The target is a DUF5689 domain-containing protein from Cesiribacter andamanensis.

Target sequence: MRLLYILLLFVGLACEENAMELPPLQATGQLQPLEASYFMYGTHVLNGENGELLYALQSTSLNLDTYIGKSVRISGTRISGYPVEGGPVYLEVTQVEMLNR

Starting antibody Fv, numbered sequentially along each chain: VH: QVQLKQSGPGLVQPSQSLSITCTVSGFSLNYYGVHWVRQSPGKGLEWLGVIWYDGTTDYNTPFTSRLSINKDNSKSQVFFKMNSLQSNDTAIYYCARFRFTMQRTEAYWGQGTLVTVSA VL: DILLTQSPVILSVSPGERVSFSCRASQSIDGVLHWYQQRTNGSPRLLIKYASQSMDGIPSRFSGSGSGTDFTLSINSVESEDIADYYCQQVLGLPFTFGAGTKLELK

Folding the sequences together gives this model.
């Protein structure tokens, strides 16, 4: 819920006319594998600090299994056609930065 | 390599409890859940329940009063306990790790534990 | 719960023949259905995911089709190693449910 607000605001802020190329969407959280769920897309999820589901994730360029259980900042783009009813926003992840804490 | 290895008794008397330990390797119970499915001549394959990575559980409705699934993440062990067994609980009991999205579909099964409830 | 009805109970065929396995769902499950092979004394082996997509390493003679409520697994030329029980499974929601299976045997 809270991240959807942040994502929408972030996406809105990234749409500047005549600016340099728009930055990827960014989010922070805990990266976890996606097992069985009511939605049928993604390989991993990003969860917020309270365990809330933020995003479904995949990556064609990175091996997200290497980040399981890590606090991360991800960069990616929305995958078109999602969310389908009841599921989260779906991201193609292009960068992962582990957070040092 | 993902592996699930099962132990536990094969013969159980009526009204007694069944305990099976599933020991996993190649993945961490901190991040993956473990499902339980049994296979009997009368009802075939029947999903019983799951313990999720965070320790929460879901049980199939007929079993909610007598099934308990627990784990010890540091030992890579999941503990299945079912009380009040009757003869129709005779089955092969499996633990499994499932991932069932379009982009990642995997099913790793234990070897099964044959449980016979004597008449 | 979503009921899966498999038919027939037994398929008896000669090597090289084409066979089809039927699975019907009591309600639409879109394409969220998996097919398993189980050999004697073995654990279930996932063959086909999401109705029609073959798992890695599955021989090309196996294929799946269907959506909604009616699903089919096919073997286009049966080999002796295909003798097994075959099960469908829906994973649209908990509890996961399975069909009762179809036994494939040679004449």
């Amino acid at each position: 819920m809270r991240l959807l607000y942040i994502l929408l605001l972030f996406v809105g802020l990234a749409c500047e006319e005549n600016a340099m190329e728009l930055p990827p969407l960014q989010a922070t959280g805990q990266l976890q594998p996606l097992e069985a769920s009511y939605f049928m897309y993604g390989t991993h999820v990003l969860n917020g600090e309270n365990g809330e589901l933020l995003y479904a994730l995949q990556s064609t360029s990175l091996n997200l299994d290497t980040y399981i259980g890590k606090s991360v900042r991800i960069s990616g783009t929305r995958i078109s056609g999602y969310p389908v009813e009841g599921g989260p926003v779906y991201l193609e992840v292009t960068q992962v930065e582990m957070l040092n804490r | 390599q993902v592996q699930l290895k099962q132990s536990g008794p094969g013969l159980v008397q009526p009204s007694q409890s069944l305990s099976i330990t599933c020991t996993v390797s190649g993945f961490s119970l901190n991040y993956y859940g473990v499902h339980w499915v049994r296979q009997s001549p009368g009802k075939g394959l029947e999903w019983l329940g799951v313990i999720w990575y965070d320790g929460t559980t879901d049980y199939n409705t007929p079993f909610t009063s007598r099934l308990s699934i627990n784990k010890d993440n540091s030992k890579s062990q999941v503990f299945f306990k079912m009380n009040s067994l009757q003869s129709n609980d005779t089955a092969i009991y499996y633990c499994a790790r499932f991932r069932f999205t379009m982009q990642r579909t995997e099913a790793y099964w234990g070897q099964g534990t044959l449980v016979t409830v004597s008449a | 719960d979503i009921l899966l009805t498999q038919s027939p109970v037994i398929l008896s065929v000669s090597p090289g023949e084409r066979v089809s396995f039927s699975c019907r769902a009591s309600q639409s499950i879109d394409g969220v259905l998996h097919w398993y092979q189980q050999r004697t004394n073995g654990s279930p082996r996932l063959l086909i995911k999401y109705a029609s997509q073959s798992m890695d390493g599955i021989p090309s003679r196996f294929s799946g089709s269907g959506s909604g409520t009616d699903f089919t697994l096919s073997i286009n030329s049966v080999e002796s190693e295909d003798i097994a029980d075959y099960y469908c499974q829906q994973v649209l929601g908990l509890p996961f449910t399975f069909g009762a299976g179809t036994k494939l045997e040679l004449k």

All structures and outcomes here come from computed predictions, not measurements.

Q: Which direction does predicted binding move on changing heavy glutamine 103 to glycine?

A: Sharply downward, so the starting design remains the parent, the best design so far. In CDR-H3, Gln103 rests against target Tyr41 and Gly42 and hydrogen-bonds to the Gly42 backbone. With glycine, no reliable binding pose emerges. Losing the side chain and loosening the loop may both contribute.

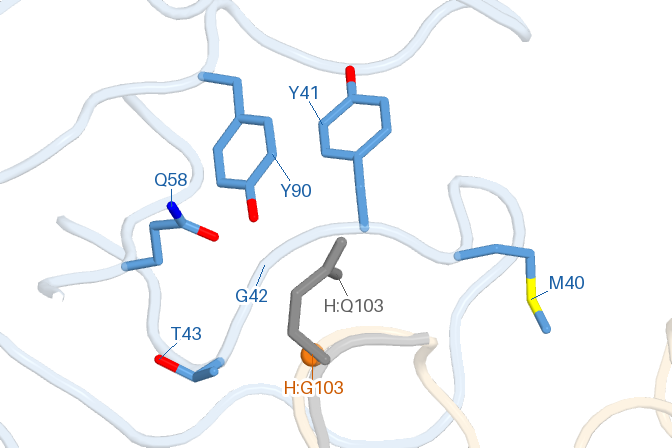
Heavy glutamine 103 (gray) to glycine (orange), with target residues in blue, including Tyr41 and Gly42. Throughout, dashed lines are the polar contacts of just the one model drawn; the discussion ignores those that don't recur across predictions.

Q: Does changing heavy tyrosine 53 to asparagine raise, lower or preserve predicted binding?

A: It raises it, and this variant becomes the parent. Tyr53 in CDR-H2 only grazes target Gln32 and Asn47, and asparagine makes no lasting contact. Elsewhere, heavy Arg99 gains a salt bridge to target Asp65, so the benefit may be indirect.

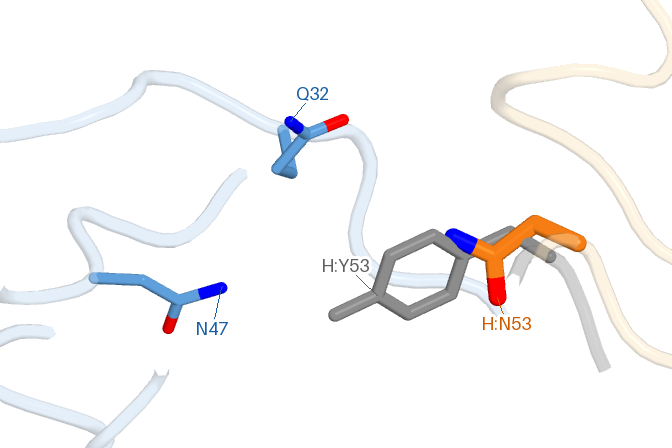
Heavy tyrosine 53 to asparagine, with target Gln32 and Asn47.

Q: True or false: changing heavy arginine 104 to glutamate is predicted to favor binding.

A: False; it strongly disfavors modelled binding, and the parent stays. Arg104 in CDR-H3 lies against target Thr43 and forms a salt bridge with target Asp65. The variant cannot be placed with confidence, plausibly because glutamate brings a negative charge toward that aspartate.

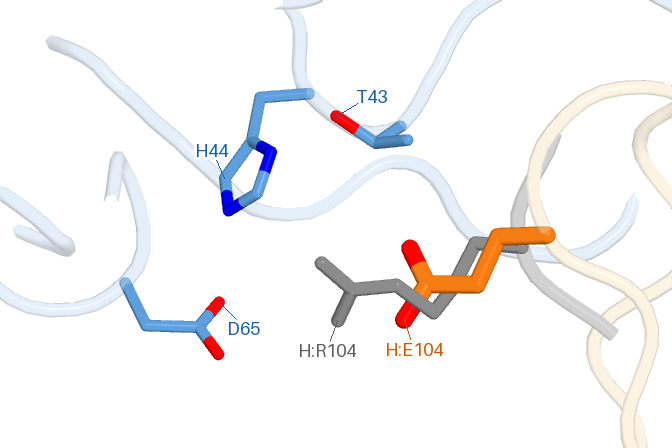
Heavy arginine 104 to glutamate, with target Thr43, His44 and Asp65.

Q: Which way does predicted binding go with heavy phenylalanine 98 to isoleucine?

A: Far downward, so the change is dropped. Phe98 in CDR-H3 only brushes target Glu35. Isoleucine holds no contact, and heavy Tyr32 loses its packing against Glu35. These small differences hardly explain so large a fall; perhaps the ring supports the loop's shape.

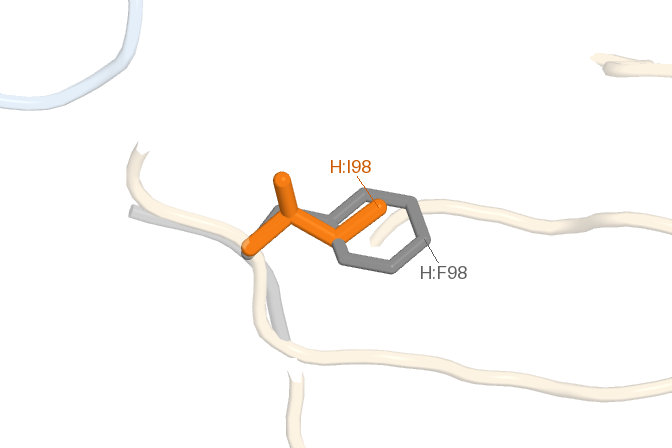
Heavy phenylalanine 98 to isoleucine, with no target residue near enough to show.

Q: Is heavy arginine 104 to asparagine expected to raise, lower or preserve binding?

A: It lowers predicted binding greatly, and the parent stands. Asparagine still meets target Thr43, but the salt bridges to target Asp65 from both heavy Arg104 and heavy Arg99 disappear, a likely cost. Packing against target Glu35 also passes from heavy Tyr32 to heavy Trp52.

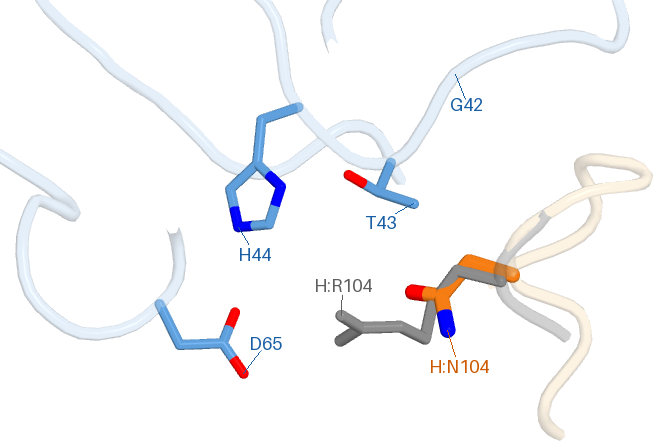
Heavy arginine 104 to asparagine, with target Thr43, His44 and Asp65.

Q: True or false: heavy arginine 99 to tryptophan, together with heavy threonine 101 to arginine, would favor predicted binding.

A: False; the pair strongly disfavors it and is discarded. In the parent's CDR-H3, Arg99 hydrogen-bonds to the backbone of target Leu34 and Thr43, contacts Glu35 and pairs with Asp65. Heavy Thr101 nestles among target Leu34, Met40 and Tyr41 and hydrogen-bonds to the Gly42 backbone. The variant has no dependable pose. Bulkier side chains may disrupt this close fit, but the trial cannot assign blame to either.

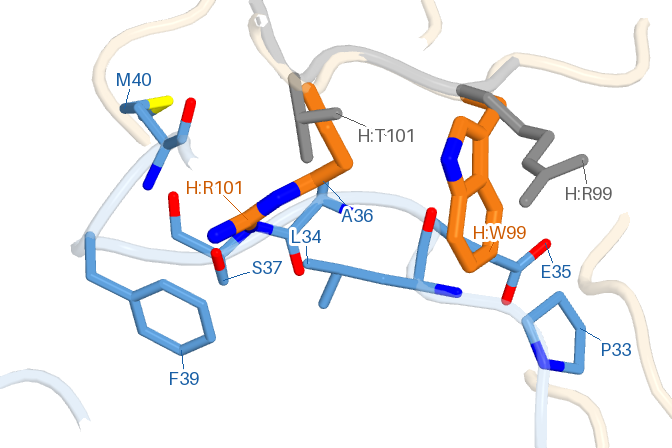
Heavy arginine 99 to tryptophan and threonine 101 to arginine, overlaid on the parent's pose, with target residues including Leu34, Glu35 and Met40.

Q: Which direction does modelled binding take with heavy tryptophan 52 to arginine?

A: Upward, giving a new parent. Trp52 in CDR-H2 skims target Glu35, while arginine has no consistent contact in this variant, and a backbone hydrogen bond between heavy Phe100 and Glu35 is lost. The contacts do not explain the gain, though a positive charge near glutamate could help.

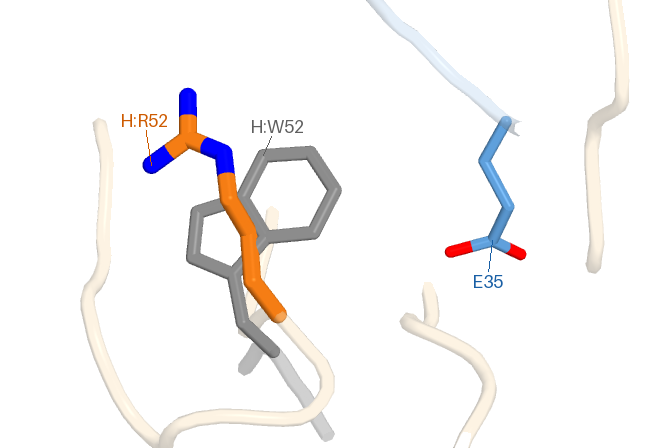
Heavy tryptophan 52 to arginine, with target Glu35.

Q: Does light tyrosine 50 to arginine raise, lower or preserve computed binding?

A: It lowers it, so the parent is kept. Tyr50 in CDR-L2 has a glancing contact with target Met40, which arginine does not maintain. A charged group is probably a poorer neighbor for nonpolar methionine than an aromatic ring is.

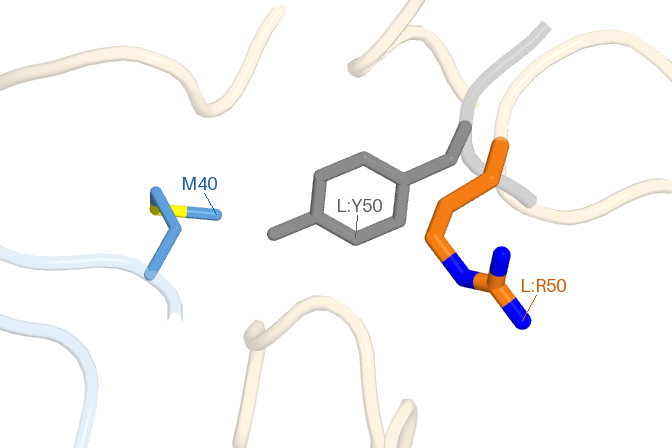
Light tyrosine 50 to arginine, with target Met40.

Q: True or false: heavy phenylalanine 98 to tryptophan, plus light valine 32 to phenylalanine, would favor predicted binding.

A: False; it is essentially unaffected, and neither change is kept. Heavy Trp98 trades a faint contact with target Glu35 for a backbone-to-backbone hydrogen bond with target Ala36. In CDR-L1, Phe32 packs against target Met40, which valine only grazes. The added contacts bring no net gain, though the two changes might offset each other.

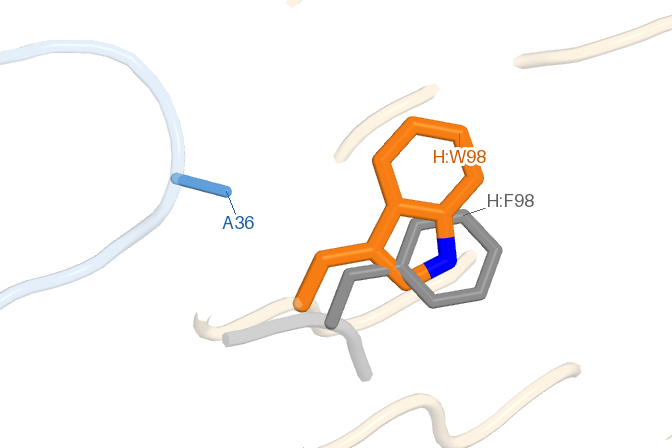
Heavy phenylalanine 98 to tryptophan, with target Ala36.

Q: Where does predicted binding move with heavy arginine 104 to threonine?

A: Steeply downward, leaving the parent in place. Threonine keeps the contact with target Thr43 but loses the salt bridge to target Asp65. Like asparagine, this short polar side chain seems to offer little in exchange.

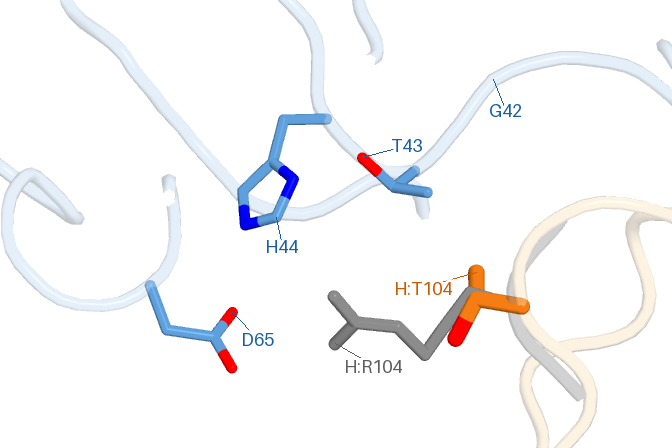
Heavy arginine 104 to threonine, with target Thr43, His44 and Asp65.

Q: Does heavy methionine 102 to lysine raise, lower or preserve modelled binding?

A: It roughly preserves it, and the parent is unchanged. Met102 in CDR-H3 only just reaches target Met40, and lysine finds no stable partner. This side chain appears to contribute little.

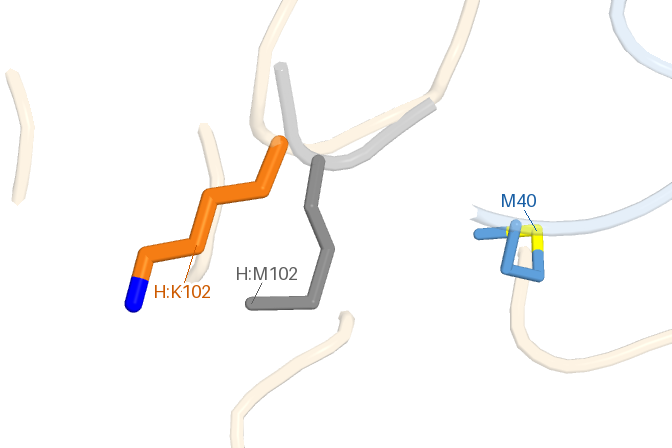
Heavy methionine 102 to lysine, with target Met40.

Q: True or false: relative to the parent, light tyrosine 50 to phenylalanine is predicted to favor binding.

A: True, and the change is carried forward. Phenylalanine turns a marginal touch on target Met40 into packing. Light Val32 also settles against Met40, and heavy Phe100 regains its backbone hydrogen bond with target Glu35, while heavy Tyr31 loses contact with target Gln32. Removing the hydroxyl plausibly suits methionine's nonpolar surface, consistent with arginine's poor showing here.

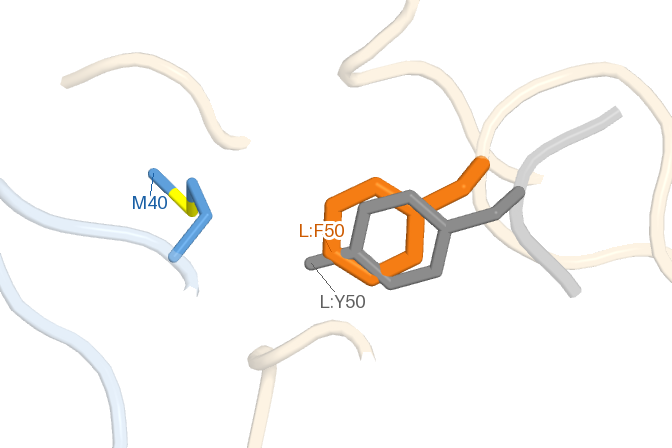
Light tyrosine 50 to phenylalanine, with target Met40.

Q: Which direction does predicted binding move with heavy tyrosine 31 to histidine and heavy threonine 101 to serine together?

A: Upward, and both enter the parent. In CDR-H1, His31 keeps tyrosine's contacts with target Pro33 and Ile68, gives up Gly69 and adds a hydrogen bond to Gln32. Heavy Ser101 loses target Leu34 but retains Met40, Tyr41 and the hydrogen bond to the Gly42 backbone. Light Phe96 also gains contact with target Ala36. The new hydrogen bond may help, but neither change is tested alone.

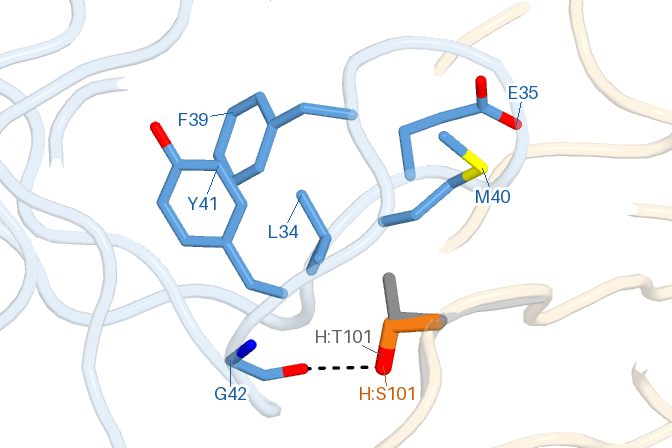
Heavy threonine 101 to serine, with target residues including Leu34, Met40, Tyr41 and Gly42.

Q: Does light phenylalanine 96 to methionine raise, lower or preserve predicted binding?

A: It lowers it, so phenylalanine stays. The CDR-L3 ring lies against target Ala36 and Ser37, whereas methionine keeps hold of neither. A flat, rigid ring may cover these small residues better than a flexible chain does.

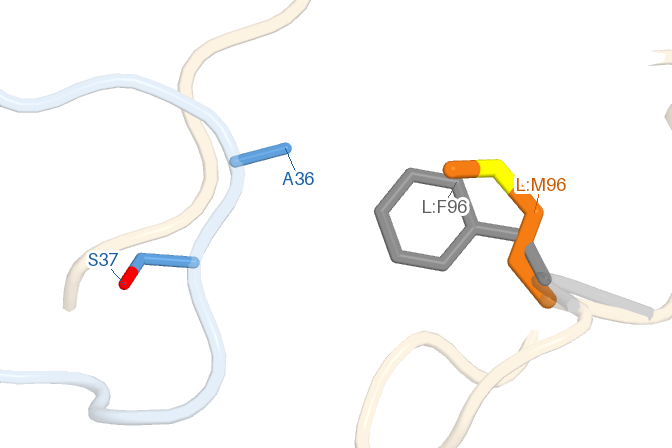
Light phenylalanine 96 to methionine, with target Ala36 and Ser37.

Q: True or false: heavy arginine 104 to leucine would favor computed binding.

A: False; it stays about level, and the parent is retained. Leucine keeps the contact with target Thr43 and loses the salt bridge to target Asp65, while heavy His31 gains packing against target Gln32. The bridge therefore seems dispensable here. Leucine's nonpolar bulk may compensate where glutamate, asparagine and threonine cannot, although those trials use earlier parents.

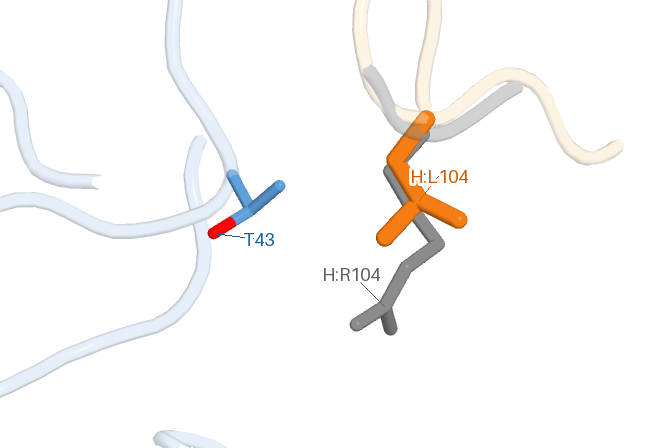
Heavy arginine 104 to leucine, with the parent overlaid on the variant's pose beside target Thr43.

The best design overall combines heavy tyrosine 31 to histidine, tryptophan 52 to arginine, tyrosine 53 to asparagine and threonine 101 to serine with light tyrosine 50 to phenylalanine. Its predicted binding is far better than the starting design's, and its interface is modelled with confidence.

Final sequence: VH: QVQLKQSGPGLVQPSQSLSITCTVSGFSLNHYGVHWVRQSPGKGLEWLGVIRNDGTTDYNTPFTSRLSINKDNSKSQVFFKMNSLQSNDTAIYYCARFRFSMQRTEAYWGQGTLVTVSA VL: DILLTQSPVILSVSPGERVSFSCRASQSIDGVLHWYQQRTNGSPRLLIKFASQSMDGIPSRFSGSGSGTDFTLSINSVESEDIADYYCQQVLGLPFTFGAGTKLELK

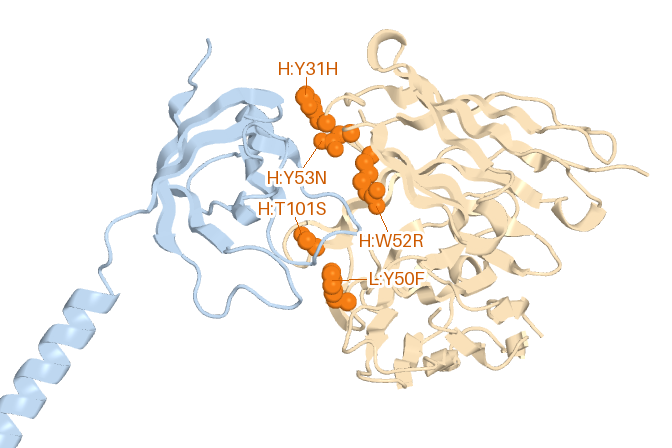
The final complex, with the target pale blue, the binder pale orange and side chains that differ from the start as orange spheres.

The predictions favor a binder whose CDR-H3 hydrogen-bonds to the target backbone at Gly42 and Thr43, using heavy Arg99, Gln103 and a small hydroxyl-bearing residue at 101. Heavy 104 suits arginine, which reaches target Asp65, though leucine serves about as well in the final design. Heavy 98 appears to need an aromatic ring, while heavy 102 tolerates lysine.

Around this core, the predictions favor nonpolar rings: light Phe50 against target Met40, and light Phe96 across target Ala36 and Ser37. They also favor heavy His31 beside target Gln32 and Pro33, at least alongside heavy Ser101, and asparagine over tyrosine at heavy 53. Arginine is preferred at heavy 52, where it forms a salt bridge with target Glu35 in the final model.

The modelled results argue against glycine at heavy 103, isoleucine at heavy 98, acidic or short polar residues at heavy 104, tryptophan and arginine together at heavy 99 and 101, arginine at light 50 and methionine at light 96.